The target is a MoaF-like domain-containing protein.

Target sequence: MDNTATLPSVGQTWLADLGPNTPLGHFTVEITFTTDTSVTFTVTGGAIKGRTETMDYTTTEVRDGLYVVRWTEPDSLDHVTHIEDYTNGSCMASSVIGGEFVQLHGTWTRVR

Starting antibody Fv, numbered sequentially along each chain: VH: QITLKESGPTLVKPTQTLTLTCTVSGFSVSKNNIHWIRQPPGKALEWLGVINSEGDKKYNAAFMSRLTITKDNSKNQVVLTMNNMDPVDTATYYCARPDVFQYNLAYWGQGTLVTVSS VL: DIQMTQSPSSLSASVGDRVTITCKASQDISSFVAWYQQKPGKAPKLLIYDASTRHTGVPDRFSGSGYGTDFTFTISSLQPEDIATYFCQQYRKYSYTFGQGTKLEIK

Predicted starting complex, target first:
Amino acid sequence: MDNTATLPSVGQTWLADLGPNTPLGHFTVEITFTTDTSVTFTVTGGAIKGRTETMDYTTTEVRDGLYVVRWTEPDSLDHVTHIEDYTNGSCMASSVIGGEFVQLHGTWTRVR
Amino acid sequence: QITLKESGPTLVKPTQTLTLTCTVSGFSVSKNNIHWIRQPPGKALEWLGVINSEGDKKYNAAFMSRLTITKDNSKNQVVLTMNNMDPVDTATYYCARPDVFQYNLAYWGQGTLVTVSS
Amino acid sequence: DIQMTQSPSSLSASVGDRVTITCKASQDISSFVAWYQQKPGKAPKLLIYDASTRHTGVPDRFSGSGYGTDFTFTISSLQPEDIATYFCQQYRKYSYTFGQGTKLEIK
């Protein structure tokens, strides 16, 4: 069952702050959901700071205010699963980055 | 000790199919991206393609009609197949992998020279 | 594809000299440039990545700088063992692309 829900953050930019002690350093990412199907991220902190890509994404609403968001990055072939909790401002990344799996937890806040 | 080693035929006739195997040790192809790069004698390096840890592939558009990259996680091997070889495909062929959480080409095999001639 | 234009194509210098090689990318690649040393019959060896980060074990006479489209690789004091061809490479996105190389000779 594919629940393609519209994110509350469409048209907005949010910051994932995934913490100071990740394998990538203090890993921070600004994420803009420009449409129901298009997302742009920019890594603003950590080992891969400066990476930015735009691609299509998919969503699954788990419950009201909690979403699983997925995309594949065309320039790196990384796979991102990003869990966004709009009720408490938290997120989780469960992703393959540079061929290596990583699972991170952090804060999820609107910045624009 | 991270190592990569290319193996396969060193002489191929025009129109034949080239098959090269990259055998790795000290890491797993199921957890790393593996790239193929070639270098014609006296010329610049040419990136051919990549297979990621999940098995997805990206090919250089100039070669994609005749290029296939596959892998066998259980054997820790990545295989390059290039159809319809031509003398201009004479080159040293390398496999390589990035550093952890990077996209660079940090570890290279020694390379294998493939000559295409009749 | 992103073109990497490297200059000079060859360079002759004396031991102790400062050597500079440049690369220009045809579009913005941020800091995602690497520099390699290649000796005859050998695979390339990664020296610099992320524009300025030395790879493990690389002597500190090798350095890099730049951001966006213009990048510089420097050997601060040339040593006899630095005879090689040097390449830049972008890894911002696939397909990865390489400069044509600079053949460095010692006078």
């Amino acid at each position: 069952m594919d629940n393609t829900a519209t994110l509350p953050s469409v048209g907005q930019t949010w910051l994932a702050d995934l913490g100071p002690n990740t394998p990538l350093g203090h890993f921070t990412v600004e994420i803009t959901f420009t449409t129901d199907t298009s997302v742009t991220f920019t890594v603003t902190g950590g080992a891969i700071k400066g990476r930015t890509e735009t691609m299509d994404y998919t969503t699954t609403e788990v419950r009201d205010g909690l979403y699983v968001v997925r995309w594949t990055e065309p320039d790196s072939l990384d796979h991102v699963t990003h869990i966004e909790d709009y009720t408490n401002g938290s997120c989780m990344a469960s992703s393959v980055i540079g061929g290596e799996f990583v699972q991170l937890h952090g804060t999820w806040t609107r910045v624009r | 000790q991270i190592t990569l080693k290319e193996s396969g035929p060193t002489l191929v006739k025009p129109t034949q199919t080239l098959t090269l195997t990259c055998t790795v040790s000290g890491f797993s192809v199921s957890k790393n991206n593996i790239h193929w790069i070639r270098q014609p004698p006296g010329k610049a390096l040419e990136w051919l393609g990549v297979i990621n840890s999940e098995g997805d592939k990206k090919y250089n558009a100039a070669f994609m009609s005749r290029l296939t990259i596959t892998k066998d996680n259980s054997k820790n091997q990545v295989v390059l197949t290039m159809n319809n070889m031509d003398p201009v495909d004479t080159a040293t062929y390398y496999c390589a992998r990035p550093d952890v959480f990077q996209y660079n080409l940090a570890y290279w095999g020694q390379g294998t020279l493939v000559t295409v001639s009749s | 594809d992103i073109q990497m234009t490297q200059s000079p194509s060859s360079l002759s210098a004396s031991v102790g000299d400062r050597v500079t090689i440049t690369c220009k990318a045809s579009q913005d690649i941020s800091s995602f440039v690497a520099w390699y040393q290649q000796k005859p019959g050998k695979a390339p060896k990664l020296l610099i990545y992320d524009a300025s980060t030395r790879h493990t074990g690389v002597p500190d006479r090798f350095s890099g700088s730049g951001y966006g489209t213009d990048f510089t690789f420097t050997i601060s004091s040339l040593q006899p063992e630095d005879i090689a061809t040097y390449f830049c490479q972008q890894y911002r996105k696939y397909s990865y692309t390489f400069g044509q190389g600079t053949k460095l000779e010692i006078k």

Nothing here has been assayed, and all structures and effects on binding are a model's predictions.

## Trial 1: Heavy Ser53

With phenylalanine in place of heavy Ser53, in CDR-H2, the design is predicted to bind far worse than the starting antibody, our first baseline. Serine sits against target Gly99 and hydrogen-bonds to its backbone. The ring gives up both interactions and lies against target Val96, which heavy Glu54 stops touching. New contacts elsewhere apparently cannot replace the close fit of a small polar residue.

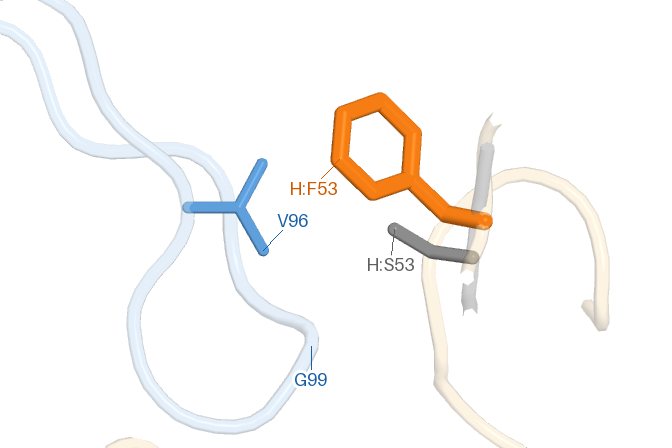
Phenylalanine (orange) in place of heavy Ser53 (gray), with target Val96 and Gly99 (blue). Each close-up shows one of several predicted models, with close polar atoms joined by dashes; some don't hold up in repeat predictions, and the text doesn't count them.

## Trial 2: Heavy Tyr103 and light Phe32

Phenylalanine in place of heavy Tyr103 (CDR-H3), together with isoleucine in place of light Phe32 (CDR-L1), scores far below the baseline. The tyrosine nestles among target Ile48, Arg51, Ser76, Asp78 and Gly98 and hydrogen-bonds to Asp78, while light Phe32 covers target Gly50 and Arg51. The variant cannot be placed reliably, and the missing hydroxyl, the missing light-chain ring or both could be responsible.

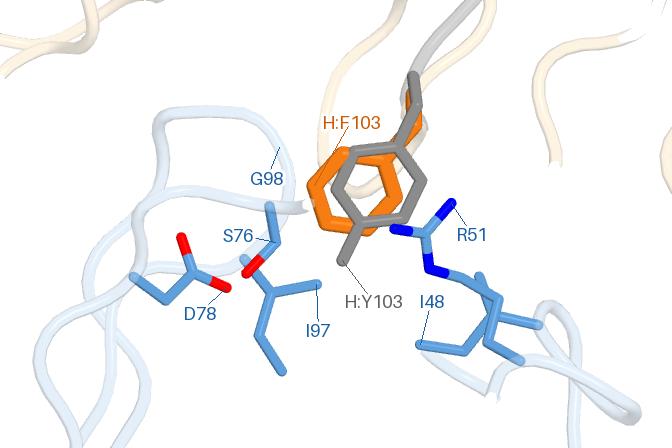
Phenylalanine in place of heavy Tyr103, with target Ile48, Arg51, Ser76 and Asp78.

## Trial 3: Heavy Ser53

Arginine in place of heavy Ser53 ranks worse than the baseline. This flexible side chain keeps the hydrogen bond to target Gly99 and reaches Val96, but heavy Glu54 loses target Val96 and heavy Phe101 loses target Ile97. Keeping the bond is evidently not enough, and the extra bulk may unsettle neighboring contacts.

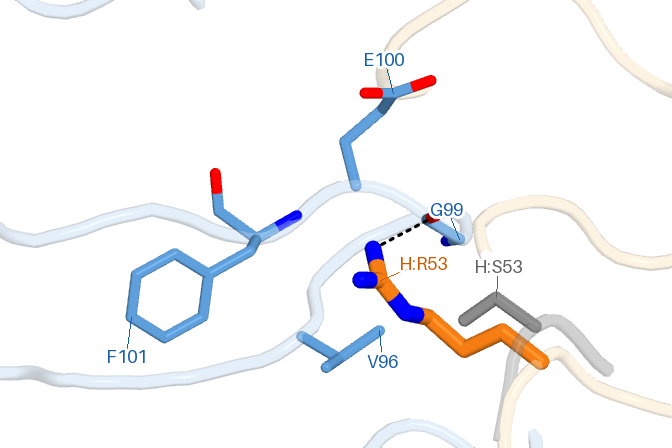
Arginine in place of heavy Ser53, with target Val96, Gly99 and Glu100.

## Trial 4: Heavy Lys58 and light Thr53

This trial puts glutamate in place of heavy Lys58 (CDR-H2) and serine in place of light Thr53 (CDR-L2), and it underperforms badly in silico. The lysine only grazes target Pro74 and Leu77, and the threonine has no consistent target contact. The variant yields no dependable structure, so contacts do not explain the drop. The charge reversal might matter near an acidic patch of the target, but it is not tested alone.

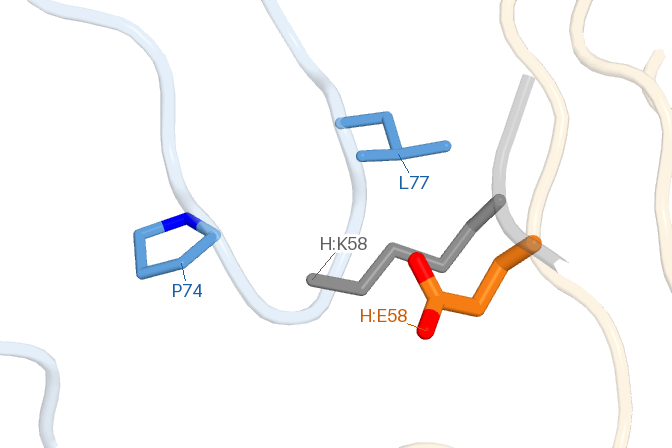
Glutamate in place of heavy Lys58, with target Pro74 and Leu77.

## Trial 5: Light Phe32

Tyrosine in place of light Phe32 is predicted to bind much worse. Phenylalanine rests on target Gly50 and Arg51. Tyrosine stays on Arg51, loses Gly50 and hydrogen-bonds to the backbone of target Ile48, Lys49 and Arg51. Added bonds need not help: a hydroxyl must shed water to enter an interface, and here it may not repay that cost.

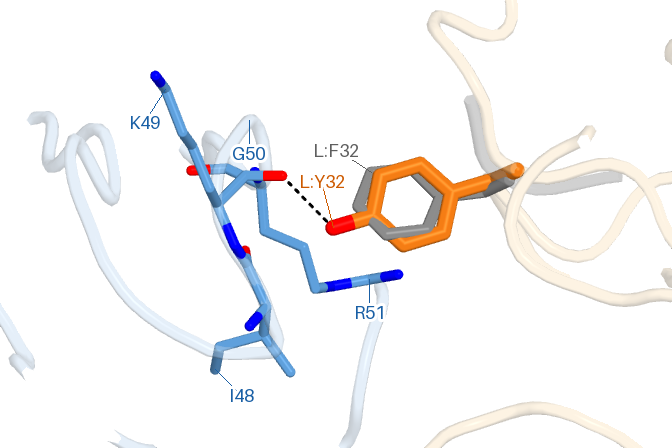
Tyrosine in place of light Phe32, with target Ile48, Lys49, Gly50 and Arg51.

## Trial 6: Heavy Asp56 and Tyr103

Combining asparagine in place of heavy Asp56 (CDR-H2) with glutamate in place of heavy Tyr103 gives a design that ranks far worse. In the baseline, Asp56 hydrogen-bonds to target His79, and Tyr103 to target Asp78. The new arrangement is uncertain. Trading a well-packed ring for a negative charge beside Asp78 is plausibly costly, though the asparagine may contribute too.

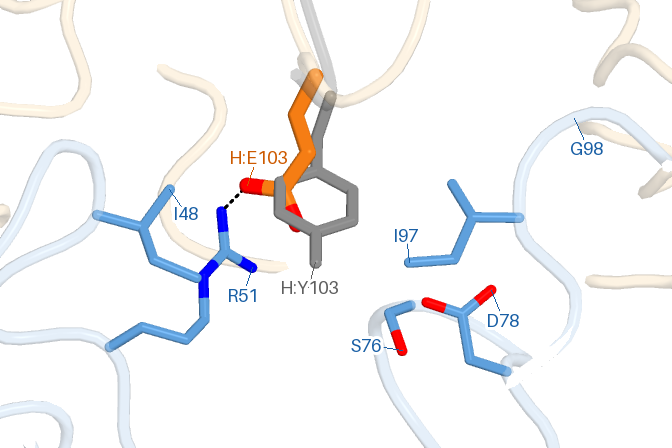
Glutamate in place of heavy Tyr103, with target Ile48, Arg51, Ser76 and Asp78.

## Trial 7: Heavy Asn32 and Ser53

Leucine in place of heavy Asn32 (CDR-H1), paired with tyrosine in place of heavy Ser53, scores far below the baseline. Leucine packs against target Gly99, which asparagine only brushes. Tyrosine touches target His79, Val96 and Gly99, but bonds to the backbone of His79 instead of Gly99. The swaps cannot be separated, although the result fits a preference for a small residue at heavy position 53.

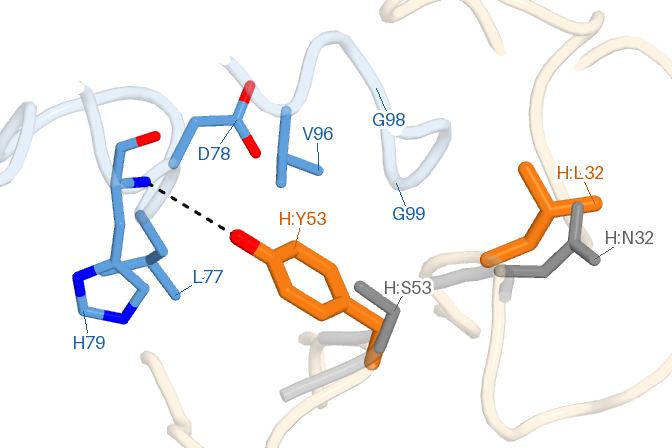
Tyrosine in place of heavy Ser53 and leucine in place of heavy Asn32, with target His79, Val96 and Gly99.

## Trial 8: Heavy Phe101

With asparagine in place of heavy Phe101, in CDR-H3, the design underperforms by a wide margin in silico. The ring lies on a largely nonpolar patch formed by target Pro23, Leu24, Ile97, Glu100 and Val102. The model finds no convincing placement for the variant. A short polar amide probably cannot cover this surface, which suggests that the ring is a hydrophobic anchor.

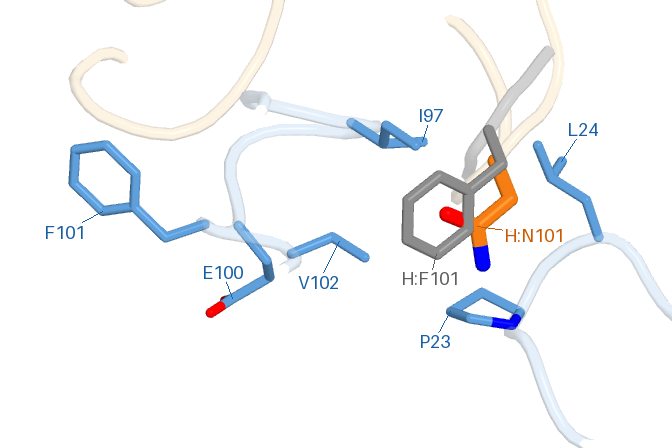
Asparagine in place of heavy Phe101, with target Pro23, Leu24, Ile97 and Val102.

## Trial 9: Heavy Glu54 and Gln102

Isoleucine in place of heavy Glu54 (CDR-H2), together with arginine in place of heavy Gln102 (CDR-H3), is predicted to bind better, and both swaps enter the baseline. Isoleucine keeps glutamate's contact with target His79 but not Val96. Arginine settles against target Ala47, which glutamine hardly reaches. Light Tyr94 also gains a hydrogen bond to the backbone of target Ser76, while heavy Phe101 loses target Val102 and heavy Tyr103 loses target Gly98.

A nonpolar side chain may be easier to bury beside His79, and both swaps make the binder more positive, which may suit this acidic target. Neither can be credited alone.

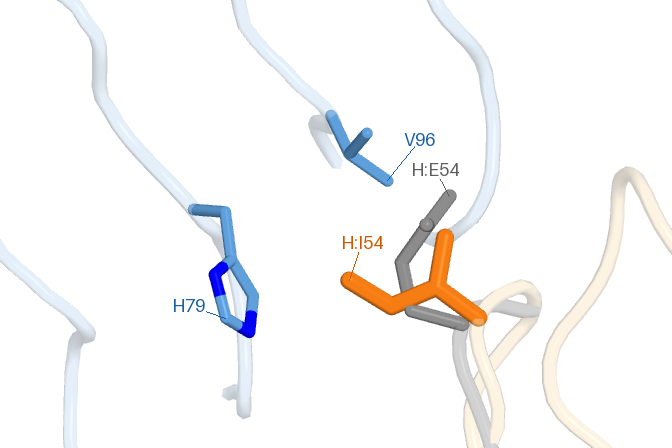
Isoleucine in place of heavy Glu54, with target His79 and Val96.

## Trial 10: Light Tyr94

Phenylalanine in place of light Tyr94, in CDR-L3, outperforms the new baseline in silico and is carried forward. Tyrosine lies along target Asp75, Ser76 and Leu77 and bonds to the Ser76 backbone. Phenylalanine loses that bond and the Leu77 contact, but its own backbone now hydrogen-bonds to Asp75, and heavy Phe101 regains target Val102. Removing the hydroxyl may let the loop sit more comfortably.

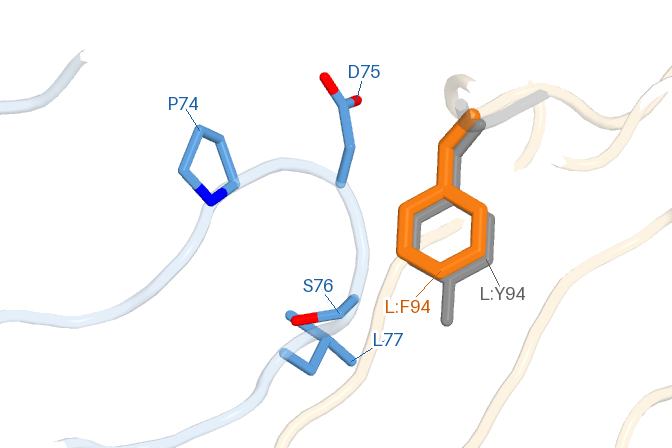
Phenylalanine in place of light Tyr94, with target Asp75, Ser76 and Leu77.

## Trial 11: Light Ser30

Asparagine in place of light Ser30, in CDR-L1, ranks about level with the baseline and is not kept. Both side chains merely skim target Gly50, so exchanging small polar groups at this edge seems to matter little.

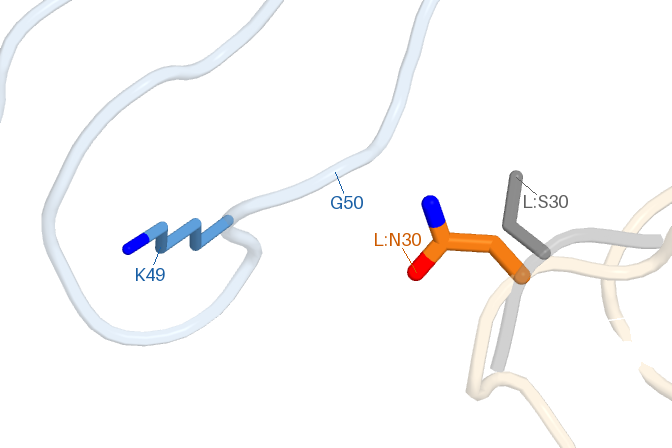
Asparagine in place of light Ser30, with target Lys49 and Gly50.

## Trial 12: Heavy Asn32

With histidine in place of heavy Asn32, predicted binding is essentially unchanged, and the baseline stands. Asparagine brushes target Gly98 and Gly99, and histidine brushes Gly99 and Glu100. One faint contact simply replaces another.

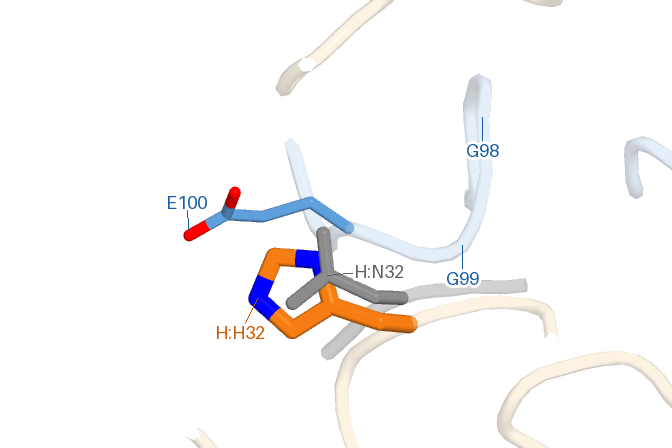
Histidine in place of heavy Asn32, with target Gly98, Gly99 and Glu100.

## Trial 13: Heavy Asn32 and light Ser30

Together, histidine in place of heavy Asn32 and asparagine in place of light Ser30 score on a par with the baseline, and neither is adopted. Both remain at the fringe of the interface. Heavy Arg102 loses its packing against target Ala47 at no evident cost, hinting that this contact is dispensable.

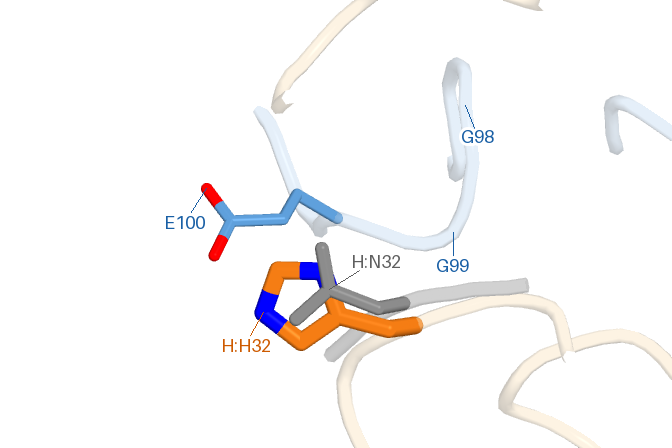
Histidine in place of heavy Asn32 in the double swap, with target Gly98, Gly99 and Glu100.

## Trial 14: Heavy Asn104

Phenylalanine in place of heavy Asn104, in CDR-H3, performs about the same in silico, so the baseline stays. Neither residue holds a lasting contact with the target. Changes elsewhere may cancel out: heavy Val100 gains target Gly98 and light Phe32 gains target Ile48, while heavy Phe101 loses target Glu100.

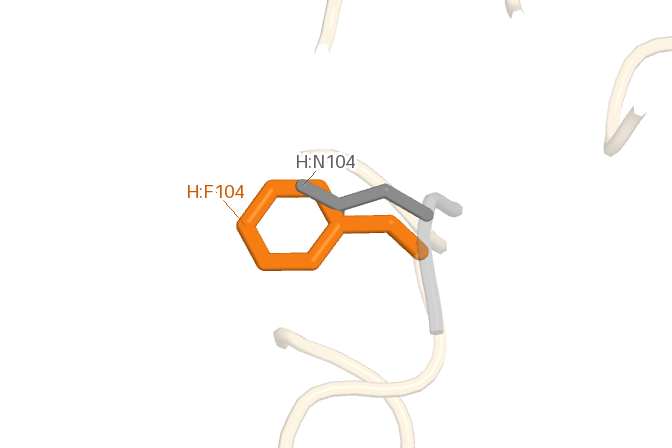
Phenylalanine in place of heavy Asn104, with no target residue near enough to show.

## Trial 15: Heavy Asn33 and Tyr103

A design with glutamine in place of heavy Asn33 (CDR-H1) and phenylalanine in place of heavy Tyr103 ranks far worse. Glutamine bonds to the backbone of target Ser76, which asparagine scarcely touches. Phenylalanine still meets target Ile48, Arg51 and Ser76, but loses both packing and hydrogen bonding with Asp78. Light Phe94 also loses its bond to target Asp75. The missing hydroxyl is a likely cause, as it could be in trial 2, but each time a second swap clouds the inference.

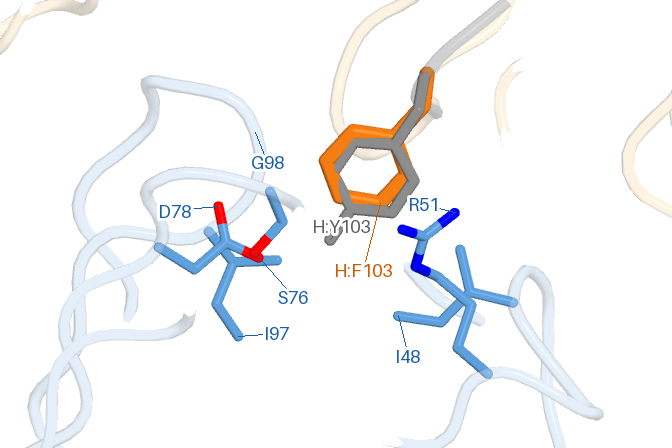
Phenylalanine in place of heavy Tyr103, with target Ile48, Arg51, Ser76 and Asp78.

## Trial 16: Heavy Asn32 and Ile54

Aspartate in place of heavy Asn32, with valine in place of heavy Ile54, scores below the baseline. Aspartate brings a negative charge close to target Glu100, and the shorter valine barely reaches target His79, where isoleucine packs. The bond from light Phe94 to target Asp75 disappears as well. Repulsion and looser packing could each contribute.

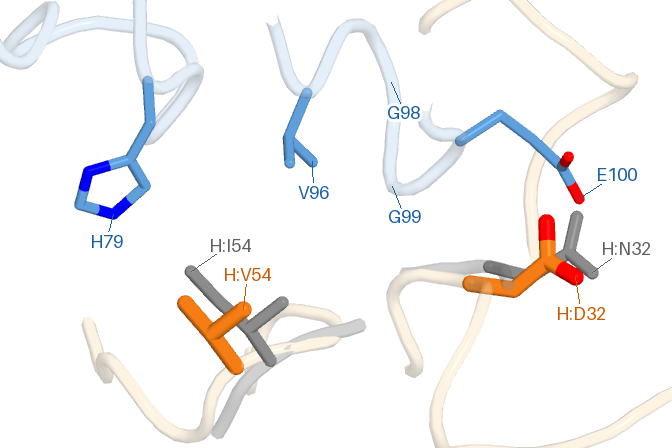
Aspartate in place of heavy Asn32 and valine in place of heavy Ile54, with target His79 and Glu100.

## Trial 17: Heavy Val50 and light Phe94

With lysine in place of heavy Val50 (CDR-H2) and tryptophan in place of light Phe94, the design is predicted to bind far worse. Lysine presses against target Leu77, which valine only grazes, and heavy Asn52 loses its packing there. Tryptophan stays on target Asp75 and bonds to the backbones of Pro74 and Asp75, but leaves Ser76. A partly buried charge or crowding by the larger side chains may outweigh these bonds.

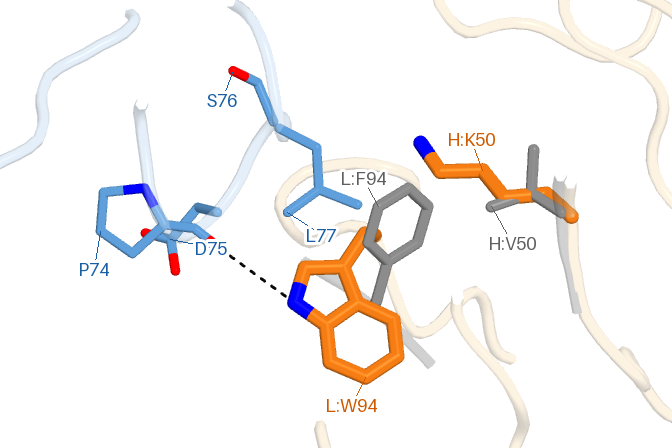
Tryptophan in place of light Phe94 and lysine in place of heavy Val50, with the old binder overlaid on the new pose beside target Pro74, Asp75, Ser76 and Leu77.

## The resulting design

The best design is the baseline set in trial 10, with isoleucine in place of heavy Glu54, arginine in place of heavy Gln102 and phenylalanine in place of light Tyr94. It ranks far better than the start, and its interface is predicted with confidence.

Final sequence: VH: QITLKESGPTLVKPTQTLTLTCTVSGFSVSKNNIHWIRQPPGKALEWLGVINSIGDKKYNAAFMSRLTITKDNSKNQVVLTMNNMDPVDTATYYCARPDVFRYNLAYWGQGTLVTVSS VL: DIQMTQSPSSLSASVGDRVTITCKASQDISSFVAWYQQKPGKAPKLLIYDASTRHTGVPDRFSGSGYGTDFTFTISSLQPEDIATYFCQQYRKFSYTFGQGTKLEIK

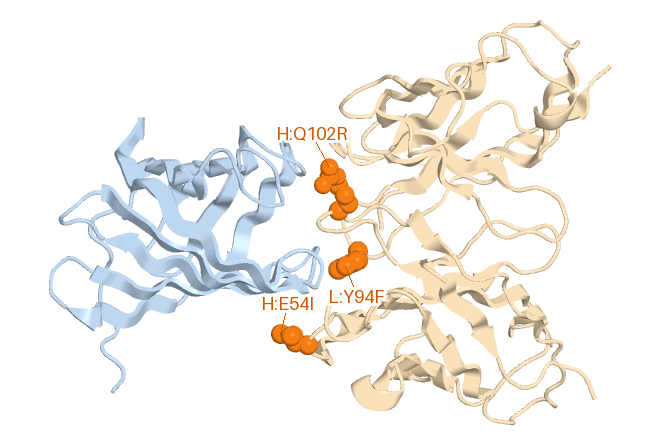
The whole final complex, with the target in pale blue, the binder in pale orange and the changed side chains as orange spheres.

## What this target wants

The predictions favor an interface built on aromatic rings, each matched to its surroundings. Heavy Phe101 covers the nonpolar patch around target Leu24 and Ile97. Heavy Tyr103 offers both a ring and a hydrogen bond to target Asp78, though it is never swapped alone. At light positions 32 and 94, phenylalanine is preferred to tyrosine.

In CDR-H2, the predictions favor a small serine at heavy position 53, bonded to the backbone of target Gly99. A nonpolar isoleucine at heavy 54, against target His79, is favored jointly with arginine at heavy 102. The modelled polar links also include heavy Asn52 to the backbone of target Leu77, heavy Asp56 to target His79 and a salt bridge from light Arg92 to target Asp75, although no trial isolates their value.

The predictions argue against bulk at heavy 53, a small polar residue at heavy 101 and a hydroxyl on the ring at light 32. Less certainly, paired swaps warn against acidic residues at heavy 32, 58 and 103, and against lysine at heavy 50 with tryptophan at light 94. Throughout, a close fit appears to count for more than extra hydrogen bonds.